The target is toxin Y4kP from Terasakiella.

Target sequence: MQIIWLSSAQNDLRLIRDYIFTENPQAAKKVALRLLDKTKMLADMPEMGRSGRVNGTKELVFQDIPFIVVYQLTTEHIEVLRILHTSQKWPDEF

Starting nanobody, numbered sequentially along the chain: QVQLVESGGGLVQVGGSLRLSCVVSGSTFAMYPVGWYRQAPGKRREMVADIMMFNRTDYAGSVKGRFTISRDNAKKTSYLQMNNVKPEDTGVYYCRLRSDNSYWGQGTQVTVSS

Backbone model:
């Protein structure tokens, strides 16, 4: 199943990487790769995420980094909507 | 291992200013919230200020407008700028990193004198 990254999610990833980069470029790379690698698993396992807090979405949770990948399934592909920090307030809609 | 070291505490006169520092080692710092807490004798430890990723901040009502929390990711350091201090600001100030666990420093004493 094809994975499509919306511009909002691409922007979230860039902001996360850039913010961590000022502390440690290797840590920024590691976090970005961790997010990308788990998201790639959705191609084979589109239902692996939990039901999202926003209706119609699913969430990839991580045990080792404080981020959640918010996605939704269509009949033809997977749309990655956002990457949110676990301590931030969820919006009502995406 | 994660360590937090506070510094900058001491005596300050009412209406004065003081800057506290918290240096963090042994963990990725930037992606986790950092908080400052305080405890006066006979009282429970209370939140003073919190700073999250992307520098979003939150303050206790009693310090809002007088204290400013900040962070420098390159130095793995959080600062608490305390302005216009009052006697009720007296206490031990602790920094906290909220990662996989809560990690605390040993604290730094702030005493406000008239």
């Amino acid at each position: 199943m094809q994975i499509i990254w919306l511009s909002s999610a691409q922007n979230d990833l860039r902001l996360i990487r850039d913010y961590i980069f000022t502390e440690n470029p290797q840590a920024a790379k590691k976090v970005a790769l961790r997010l990308l690698d788990k998201t790639k698993m959705l191609a084979d396992m589109p239902e692996m995420g939990r039901s999202g807090r926003v209706n119609g979405t699913k969430e990839l949770v991580f045990q080792d980094i404080p981020f959640i990948v918010v996605y939704q399934l269509t009949t033809e592909h997977i749309e990655v909507l956002r990457i949110l920090h676990t301590s931030q307030k969820w919006p009502d809609e995406f | 291992q994660v360590q937090l070291v506070e510094s900058g505490g001491g005596l300050v006169q009412v209406g004065g200013s003081l800057r506290l520092s918290c240096v963090v080692s042994g963990s990725t710092f930037a992606m986790y919230p950092v908080g400052w807490y305080r405890q006066a004798p006979g009282k429970r430890r209370e939140m003073v200020a919190d700073i999250m990723m992307f520098n979003r901040t939150d303050y206790a009502g009693s310090v809002k407008g007088r204290f400013t929390i900040s962070r420098d990711n390159a130095k793995k350091t959080s600062y608490l700028q305390m302005n216009n201090v009052k006697p009720e600001d007296t206490g031990v100030y602790y920094c906290r990193l909220r990662s996989d666990n809560s990690y605390w420093g040993q604290g730094t004493q702030v005493t406000v004198s008239s």

Every structure and every effect on binding here is a computational prediction, not a measurement.

## Trial 1: Positions 28, 30 and 55

We begin with T28V, A30L and N55W, and the predicted hold on the target is much looser. In the starting design, our baseline, the binder's Thr28 grazes target Glu23 and Ala27. Its Ala30 rests against target Tyr19 and Glu23, and its Asn55 hydrogen-bonds to that tyrosine. The variant has no reliable placement. Leucine or tryptophan may crowd the helix, but we cannot tell which change matters.

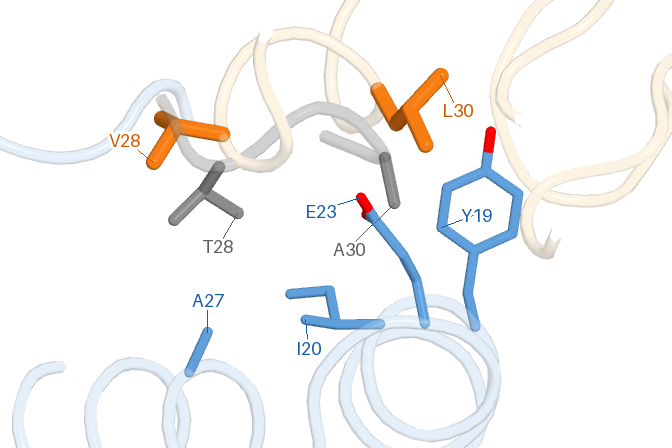
A30L and T28V near target Tyr19, Glu23 and Ala27, with old side chains gray, new ones orange and target residues blue. These views use one predicted model apiece and draw its polar contacts as dashes; the text follows the consensus of the predictions, so the two can differ.

## Trial 2: Positions 28, 30 and 32

Together, T28R, A30G and Y32F make the binder a far poorer predicted partner, again with no dependable pose. Glycine removes the methyl group lying against target Tyr19 and Glu23, and makes the loop more flexible. Phenylalanine removes the hydroxyl from the binder ring that meets target Pro66. Either could matter, as could the arginine, and we keep the baseline.

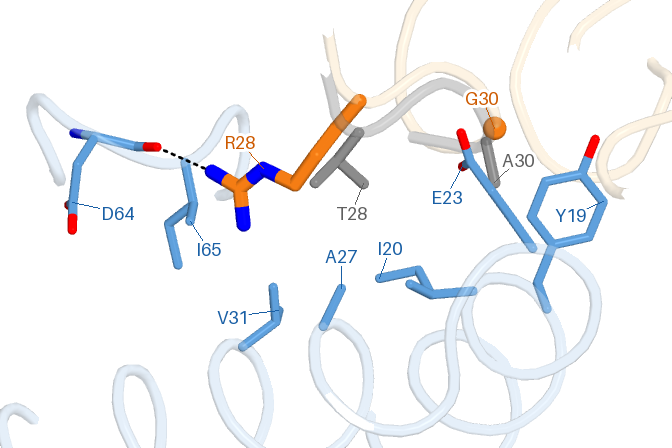
A30G and T28R beside target Tyr19, Ile20, Glu23 and Ala27.

## Trial 3: Positions 32 and 56

The binder bearing Y32R and R56S falls far below the baseline in predicted binding. Its Tyr32 lay against target Pro66, and its Arg56 against target Gln88. Aromatic rings pair well with proline, which a flexible, charged arginine may do poorly. With no trustworthy new pose, that remains an inference.

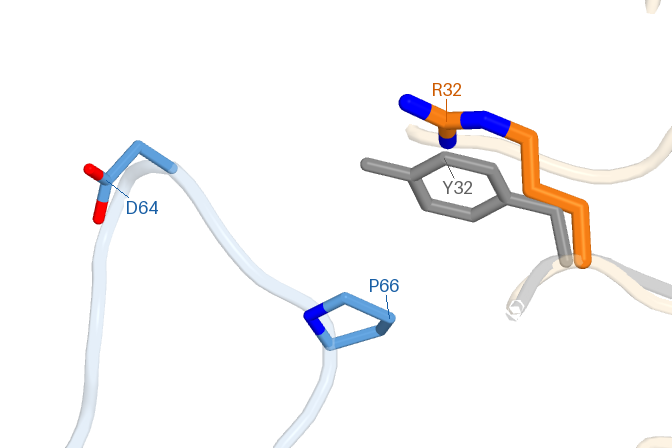
Y32R beside target Asp64 and Pro66.

## Trial 4: Positions 29, 53 and 56

Next come F29A, M53I and R56N, which hurt predicted binding. Binder position 29 keeps its hydrogen bond to target Glu23, since that bond uses the backbone. Binder Met53 reached target Ile16, Tyr19, Ile20, Phe67 and His85, but the shorter, branched isoleucine misses Ile16 and Ile20. The new Asn56 loses target Gln88.

Elsewhere, binder Met31 leaves target Phe67, and binder Lys76 loses its salt bridge to target Glu23. New contacts with target Thr22 and Ala27 apparently do not compensate, so the baseline stays.

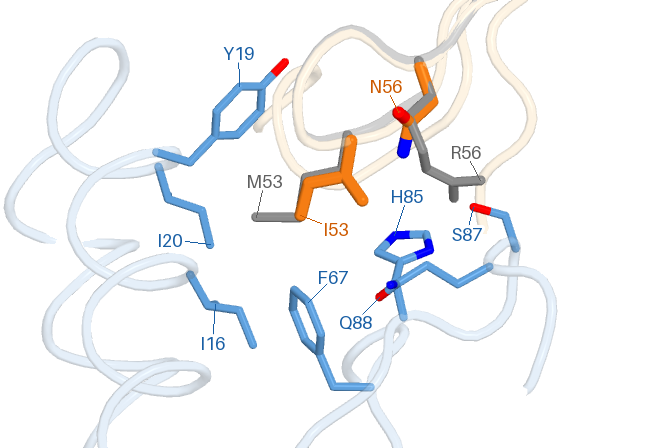
M53I and R56N with target Ile16, Tyr19, Ile20, Phe67, His85 and Gln88.

## Trial 5: Positions 55 and 57

With N55G and T57A, the modelled grip is looser than the baseline's. Glycine has no side chain to hydrogen-bond with target Tyr19, and only brushes it. Binder position 57 has no lasting target contact before or after, so the lost bond is the likelier explanation.

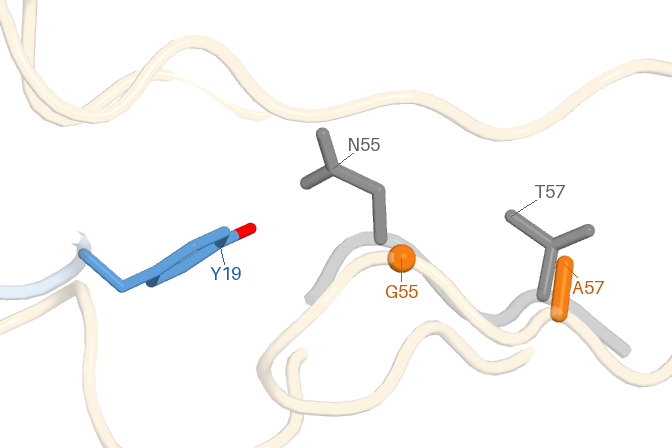
N55G and T57A with target Tyr19.

## Trial 6: Positions 53, 54 and 55

M53I, F54S and N55V are predicted to make the nanobody bind far worse, and no convincing complex emerges. All three original CDR2 residues meet target Tyr19, and binder Phe54 also covers target Leu15 and Ile16. Shortening the methionine, removing the ring and losing a hydrogen-bonding group probably strips too much from one patch. We carry none forward.

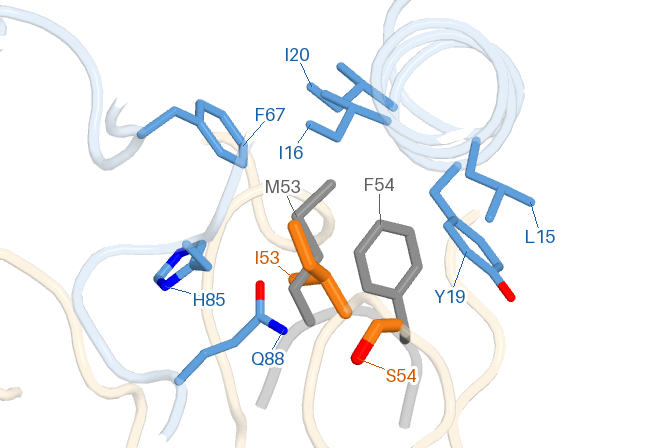
M53I and F54S among target Leu15, Ile16, Tyr19, Ile20, Phe67 and His85.

## Trial 7: Positions 29, 32 and 54

A binder carrying F29R, Y32I and F54Y badly trails the baseline in the predictions. Isoleucine replaces the ring against target Pro66, while tyrosine brings a hydroxyl toward the greasy target pair Leu15 and Ile16. Arginine replaces a phenylalanine that may support the binder's own loop. The pose is too uncertain to separate these possibilities.

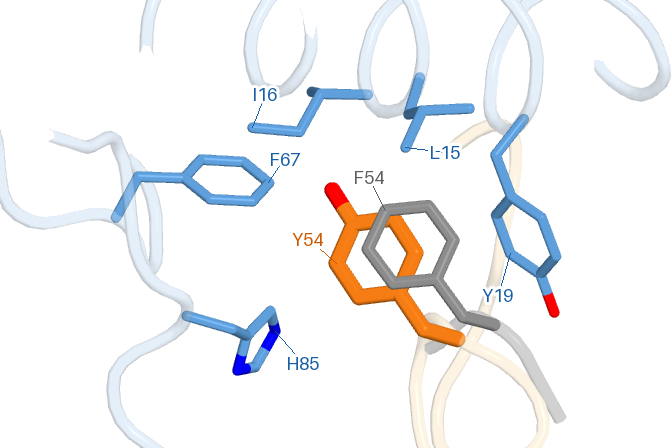
F54Y, overlaid on the baseline pose, near target Leu15, Ile16 and Tyr19.

## Trial 8: Positions 33, 54 and 56

Now we evaluate P33S, F54I and R56V, which sharply weaken predicted binding and leave no credible pose. Binder Pro33 only skims target His85 and Ser87, but may stiffen CDR1. Isoleucine at 54 stays hydrophobic but lacks a flat face for target Tyr19, and valine at 56 is probably too short for target Gln88. The baseline stands.

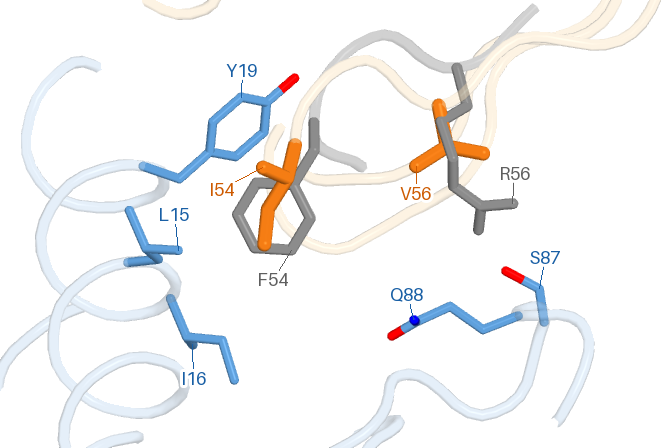
F54I and R56V with target Leu15, Ile16, Tyr19, Ser87 and Gln88.

## Trial 9: Positions 30 and 56

The changes are A30R and R56T, and the computed hold is much looser. An arginine near target Glu23 sounds attractive, but binder Ala30 sits close enough to bond to it through the backbone, so room may be scarce. Threonine also gives up the long side chain that met target Gln88. Without a reliable pose we cannot divide the blame, and both changes are dropped.

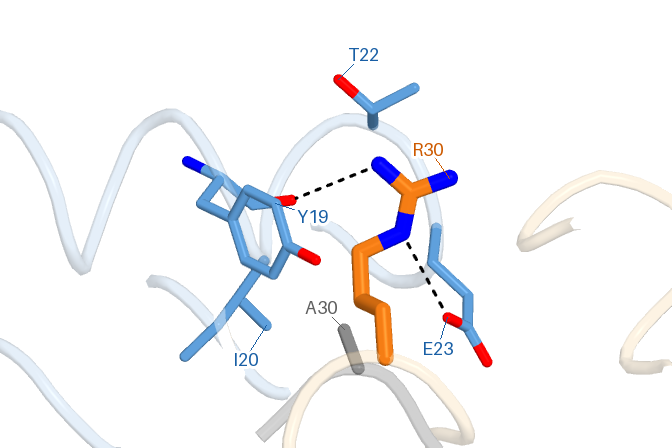
A30R beside target Tyr19, Ile20, Thr22 and Glu23.

## Trial 10: Positions 27 and 29

S27Y and F29L give a binder expected to bind worse than the baseline. Position 27 still only grazes target Glu23, and position 29 keeps its backbone bond. Binder Thr28 gains contact with target Glu23 and a hydrogen bond to Asn24, while binder Met31 trades target Phe67 for Ile65. The loop may settle differently, but these contacts do not clearly explain the decline.

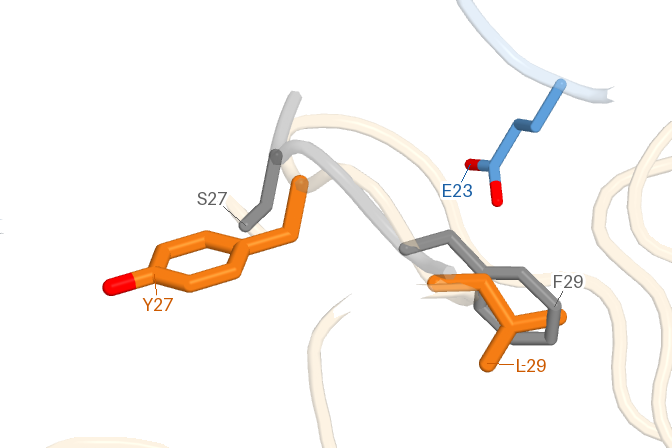
F29L and S27Y near target Glu23.

## Trial 11: Positions 27, 29 and 54

The variant with S27T, F29A and F54T greatly underperforms the baseline in predicted binding, and its placement is unresolved. Binder Ser27 hardly met the target, and alanine at 29 has preserved the backbone bond before. Suspicion therefore falls on the small, polar threonine at 54, a poor cover for target Leu15, Ile16 and Tyr19, though it is not tested alone.

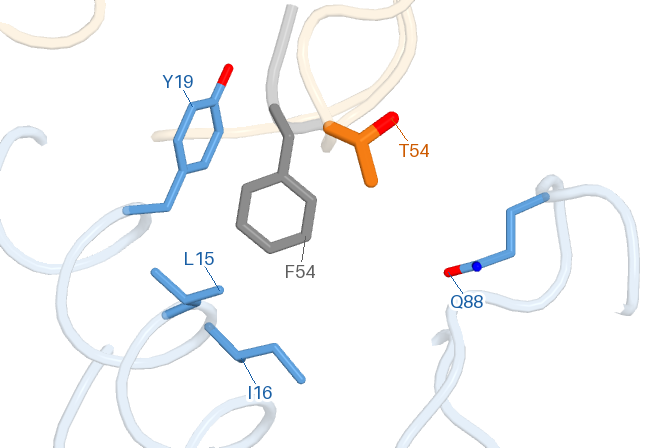
F54T, superimposed on the baseline pose, with target Leu15, Ile16 and Tyr19.

## Trial 12: Positions 52 and 56

We turn to M52Y and R56I, which reduce predicted binding. Binder Met52 only brushed target Tyr19 and Ser87, whereas the tyrosine settles against Ser87. Isoleucine at 56, however, loses target Gln88. The lost contact may outweigh the new one, and we stay with the baseline.

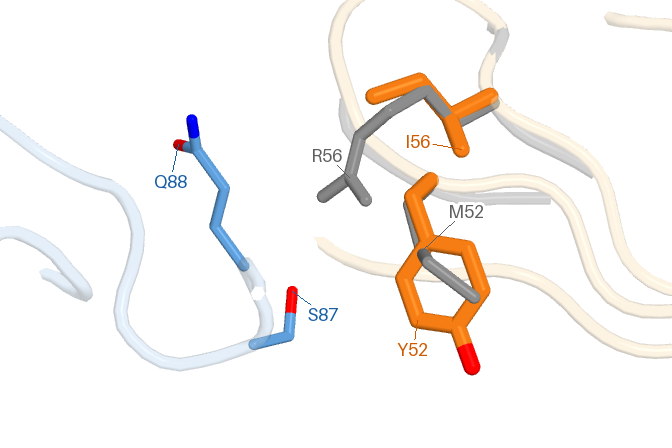
M52Y and R56I beside target Ser87 and Gln88.

## Trial 13: Positions 32 and 54

With Y32I and F54R, the predicted grip is far looser than the baseline's. The binder loses the ring against target Pro66 and the ring against target Leu15, Ile16 and Tyr19. Putting a charge on the latter, largely nonpolar patch is plausibly costly, but there is no dependable pose to inspect.

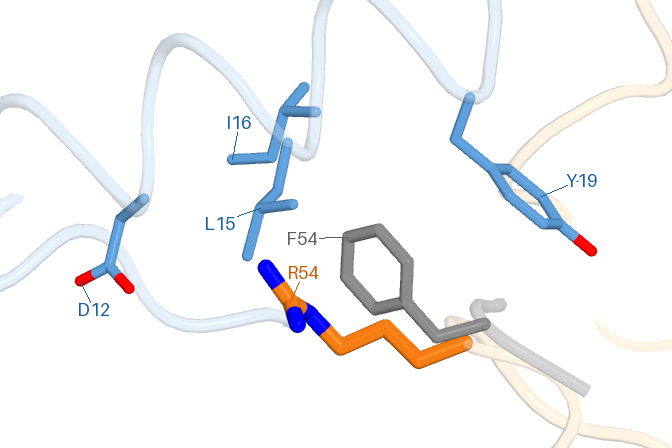
F54R, laid onto the baseline pose, near target Asp12, Leu15, Ile16 and Tyr19.

## Trial 14: Positions 29, 30 and 32

F29L, A30V and Y32F look conservative, yet make the binder bind much worse in the model, with no settled pose. Valine adds branching where alanine nestled against target Tyr19 and Glu23, and the ring at target Pro66 loses its hydroxyl. Both larger and smaller residues at binder position 30 have now accompanied steep declines. That suggests a close fit, although other changes were always present. The baseline holds.

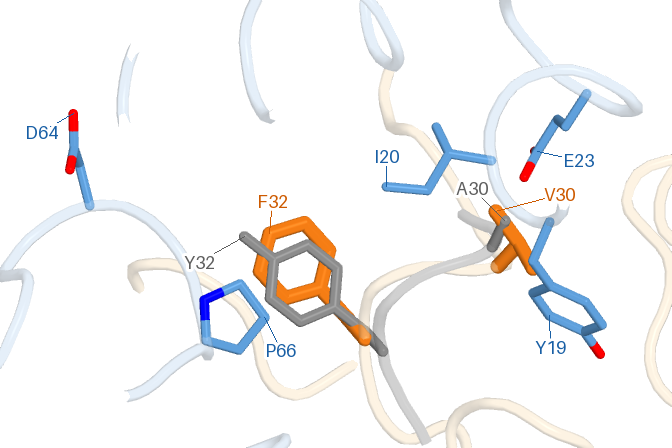
A30V and Y32F with target Tyr19, Glu23, Asp64 and Pro66.

## Trial 15: Positions 28, 33 and 54

The binder bearing T28S, P33G and F54Y is predicted to underperform the baseline. Its Tyr54 keeps target Leu15 and Tyr19 but loses Ile16, perhaps shifting to accommodate the hydroxyl. Its Ser28 no longer reaches target Ala27, and Gly33 gives up the light touch on target His85 and Ser87. Binder Met31 gains target Ile65, apparently too little to offset these losses.

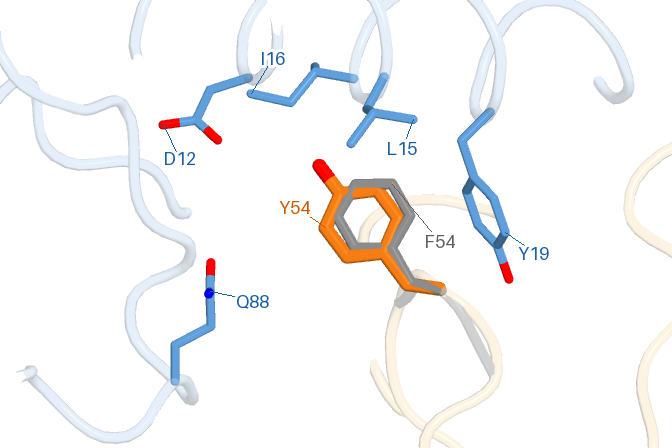
F54Y near target Leu15, Ile16 and Tyr19.

## Trial 16: Positions 28 and 55

We evaluate T28M and N55D, which help predicted binding greatly. Where binder Thr28 only grazed target Glu23 and Ala27, the longer methionine lies against both. Aspartate at 55 keeps the hydrogen bond to target Tyr19 and now also presses against that residue. It is about the size of asparagine, and its carboxylate is a strong acceptor for a tyrosine hydroxyl. Either change could supply the gain, and both enter the new baseline.

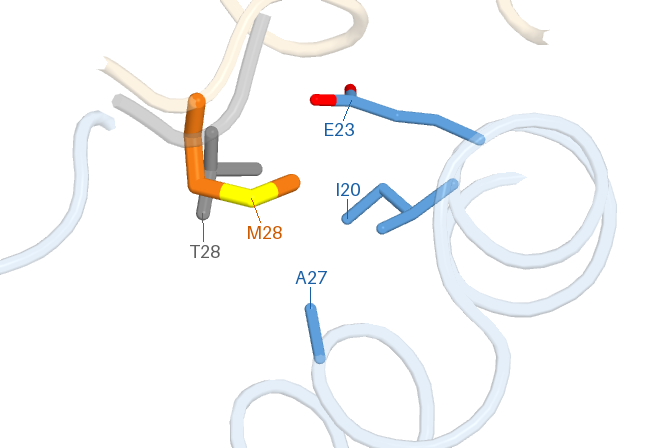
T28M beside target Ile20, Glu23 and Ala27.

## Trial 17: Positions 52 and 100

The changes are M52Y and D100K, and the predicted hold is tighter than the new baseline's. Binder Tyr52 again lies against target Ser87, this time with binder Arg56 retained. In CDR3, Lys100 just reaches target Gln63, where aspartate had no lasting contact. This fits the idea that R56I caused the decline in trial 12, but the baseline differs and the charge reversal may contribute. We carry both changes forward.

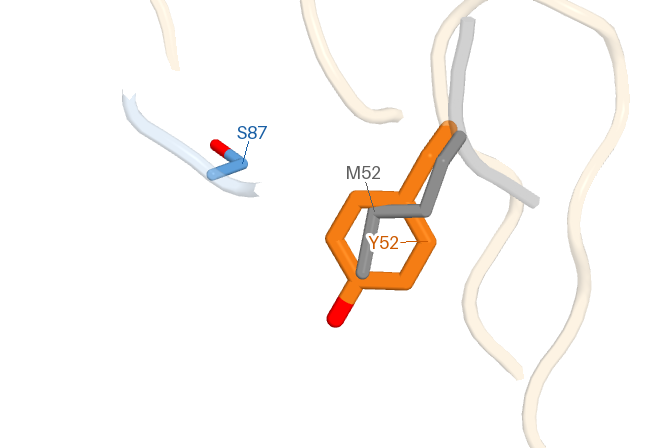
M52Y beside target Ser87.

## Trial 18: Positions 28, 99 and 102

M28R, S99A and S102D are predicted to make the binder bind better still. Its Arg28 forms a salt bridge with target Glu23 and lies against Asn24 and Ala27. In the framework, binder Asn73 gains hydrogen bonds to target Tyr19 and Thr22, and binder Ala74 pairs backbone to backbone with Thr22, while binder Lys76 no longer rests on Glu23.

Binder positions 99 and 102 make no lasting target contact before or after, so arginine is the likeliest contributor. Its presence in trial 2 suggests that the accompanying changes were the trouble there. All three changes are kept.

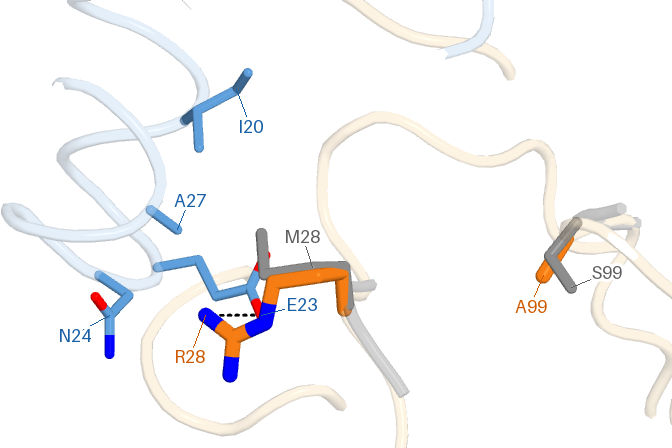
M28R and S99A, with target Ile20, Glu23, Asn24 and Ala27.

## What the target wants

The best design overall carries T28R, M52Y, N55D, S99A, D100K and S102D. Its predicted binding is far better than the starting design's, and its interface is modelled with confidence.

Final sequence: QVQLVESGGGLVQVGGSLRLSCVVSGSRFAMYPVGWYRQAPGKRREMVADIYMFDRTDYAGSVKGRFTISRDNAKKTSYLQMNNVKPEDTGVYYCRLRAKNDYWGQGTQVTVSS

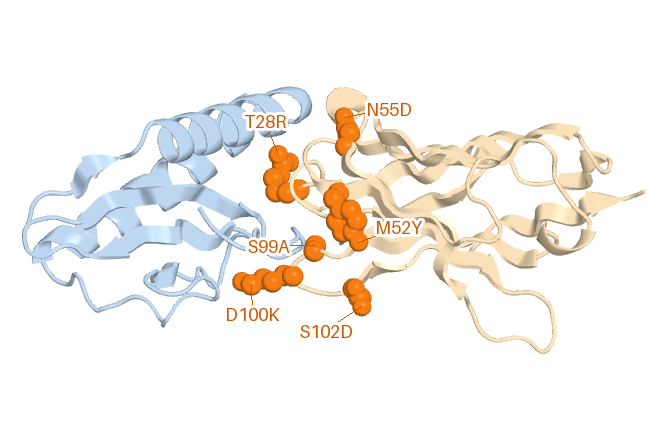
The final complex, with the target pale blue, the binder pale orange and side chains that differ from the start as orange spheres.

The predictions favor a binder that grips the target helix bearing Tyr19 and Glu23 with CDR1, CDR2 and framework residues 73 and 74. At its nonpolar center, they favor flexible methionines at binder positions 31 and 53, reaching target Ile20, Phe67 and His85, and phenylalanine at 54 over target Leu15, Ile16 and Tyr19. They also favor keeping binder Phe29 and the small Ala30, whose backbones bond to target Glu23, along with binder Tyr32 on target Pro66 and binder Pro33 on target His85.

The gains appear around the rim. There the predictions favor a long side chain at binder position 28, especially arginine facing target Glu23, and a compact hydrogen-bond acceptor at 55 for target Tyr19. Tyrosine at 52 and arginine at 56 suit target Ser87, whose backbone the arginine hydrogen-bonds in the final model.

The predictions argue against resizing position 30, replacing either ring at 32 and 54, or shortening 53 or 56. Because every trial combines changes, these preferences are inferences from patterns rather than isolated effects.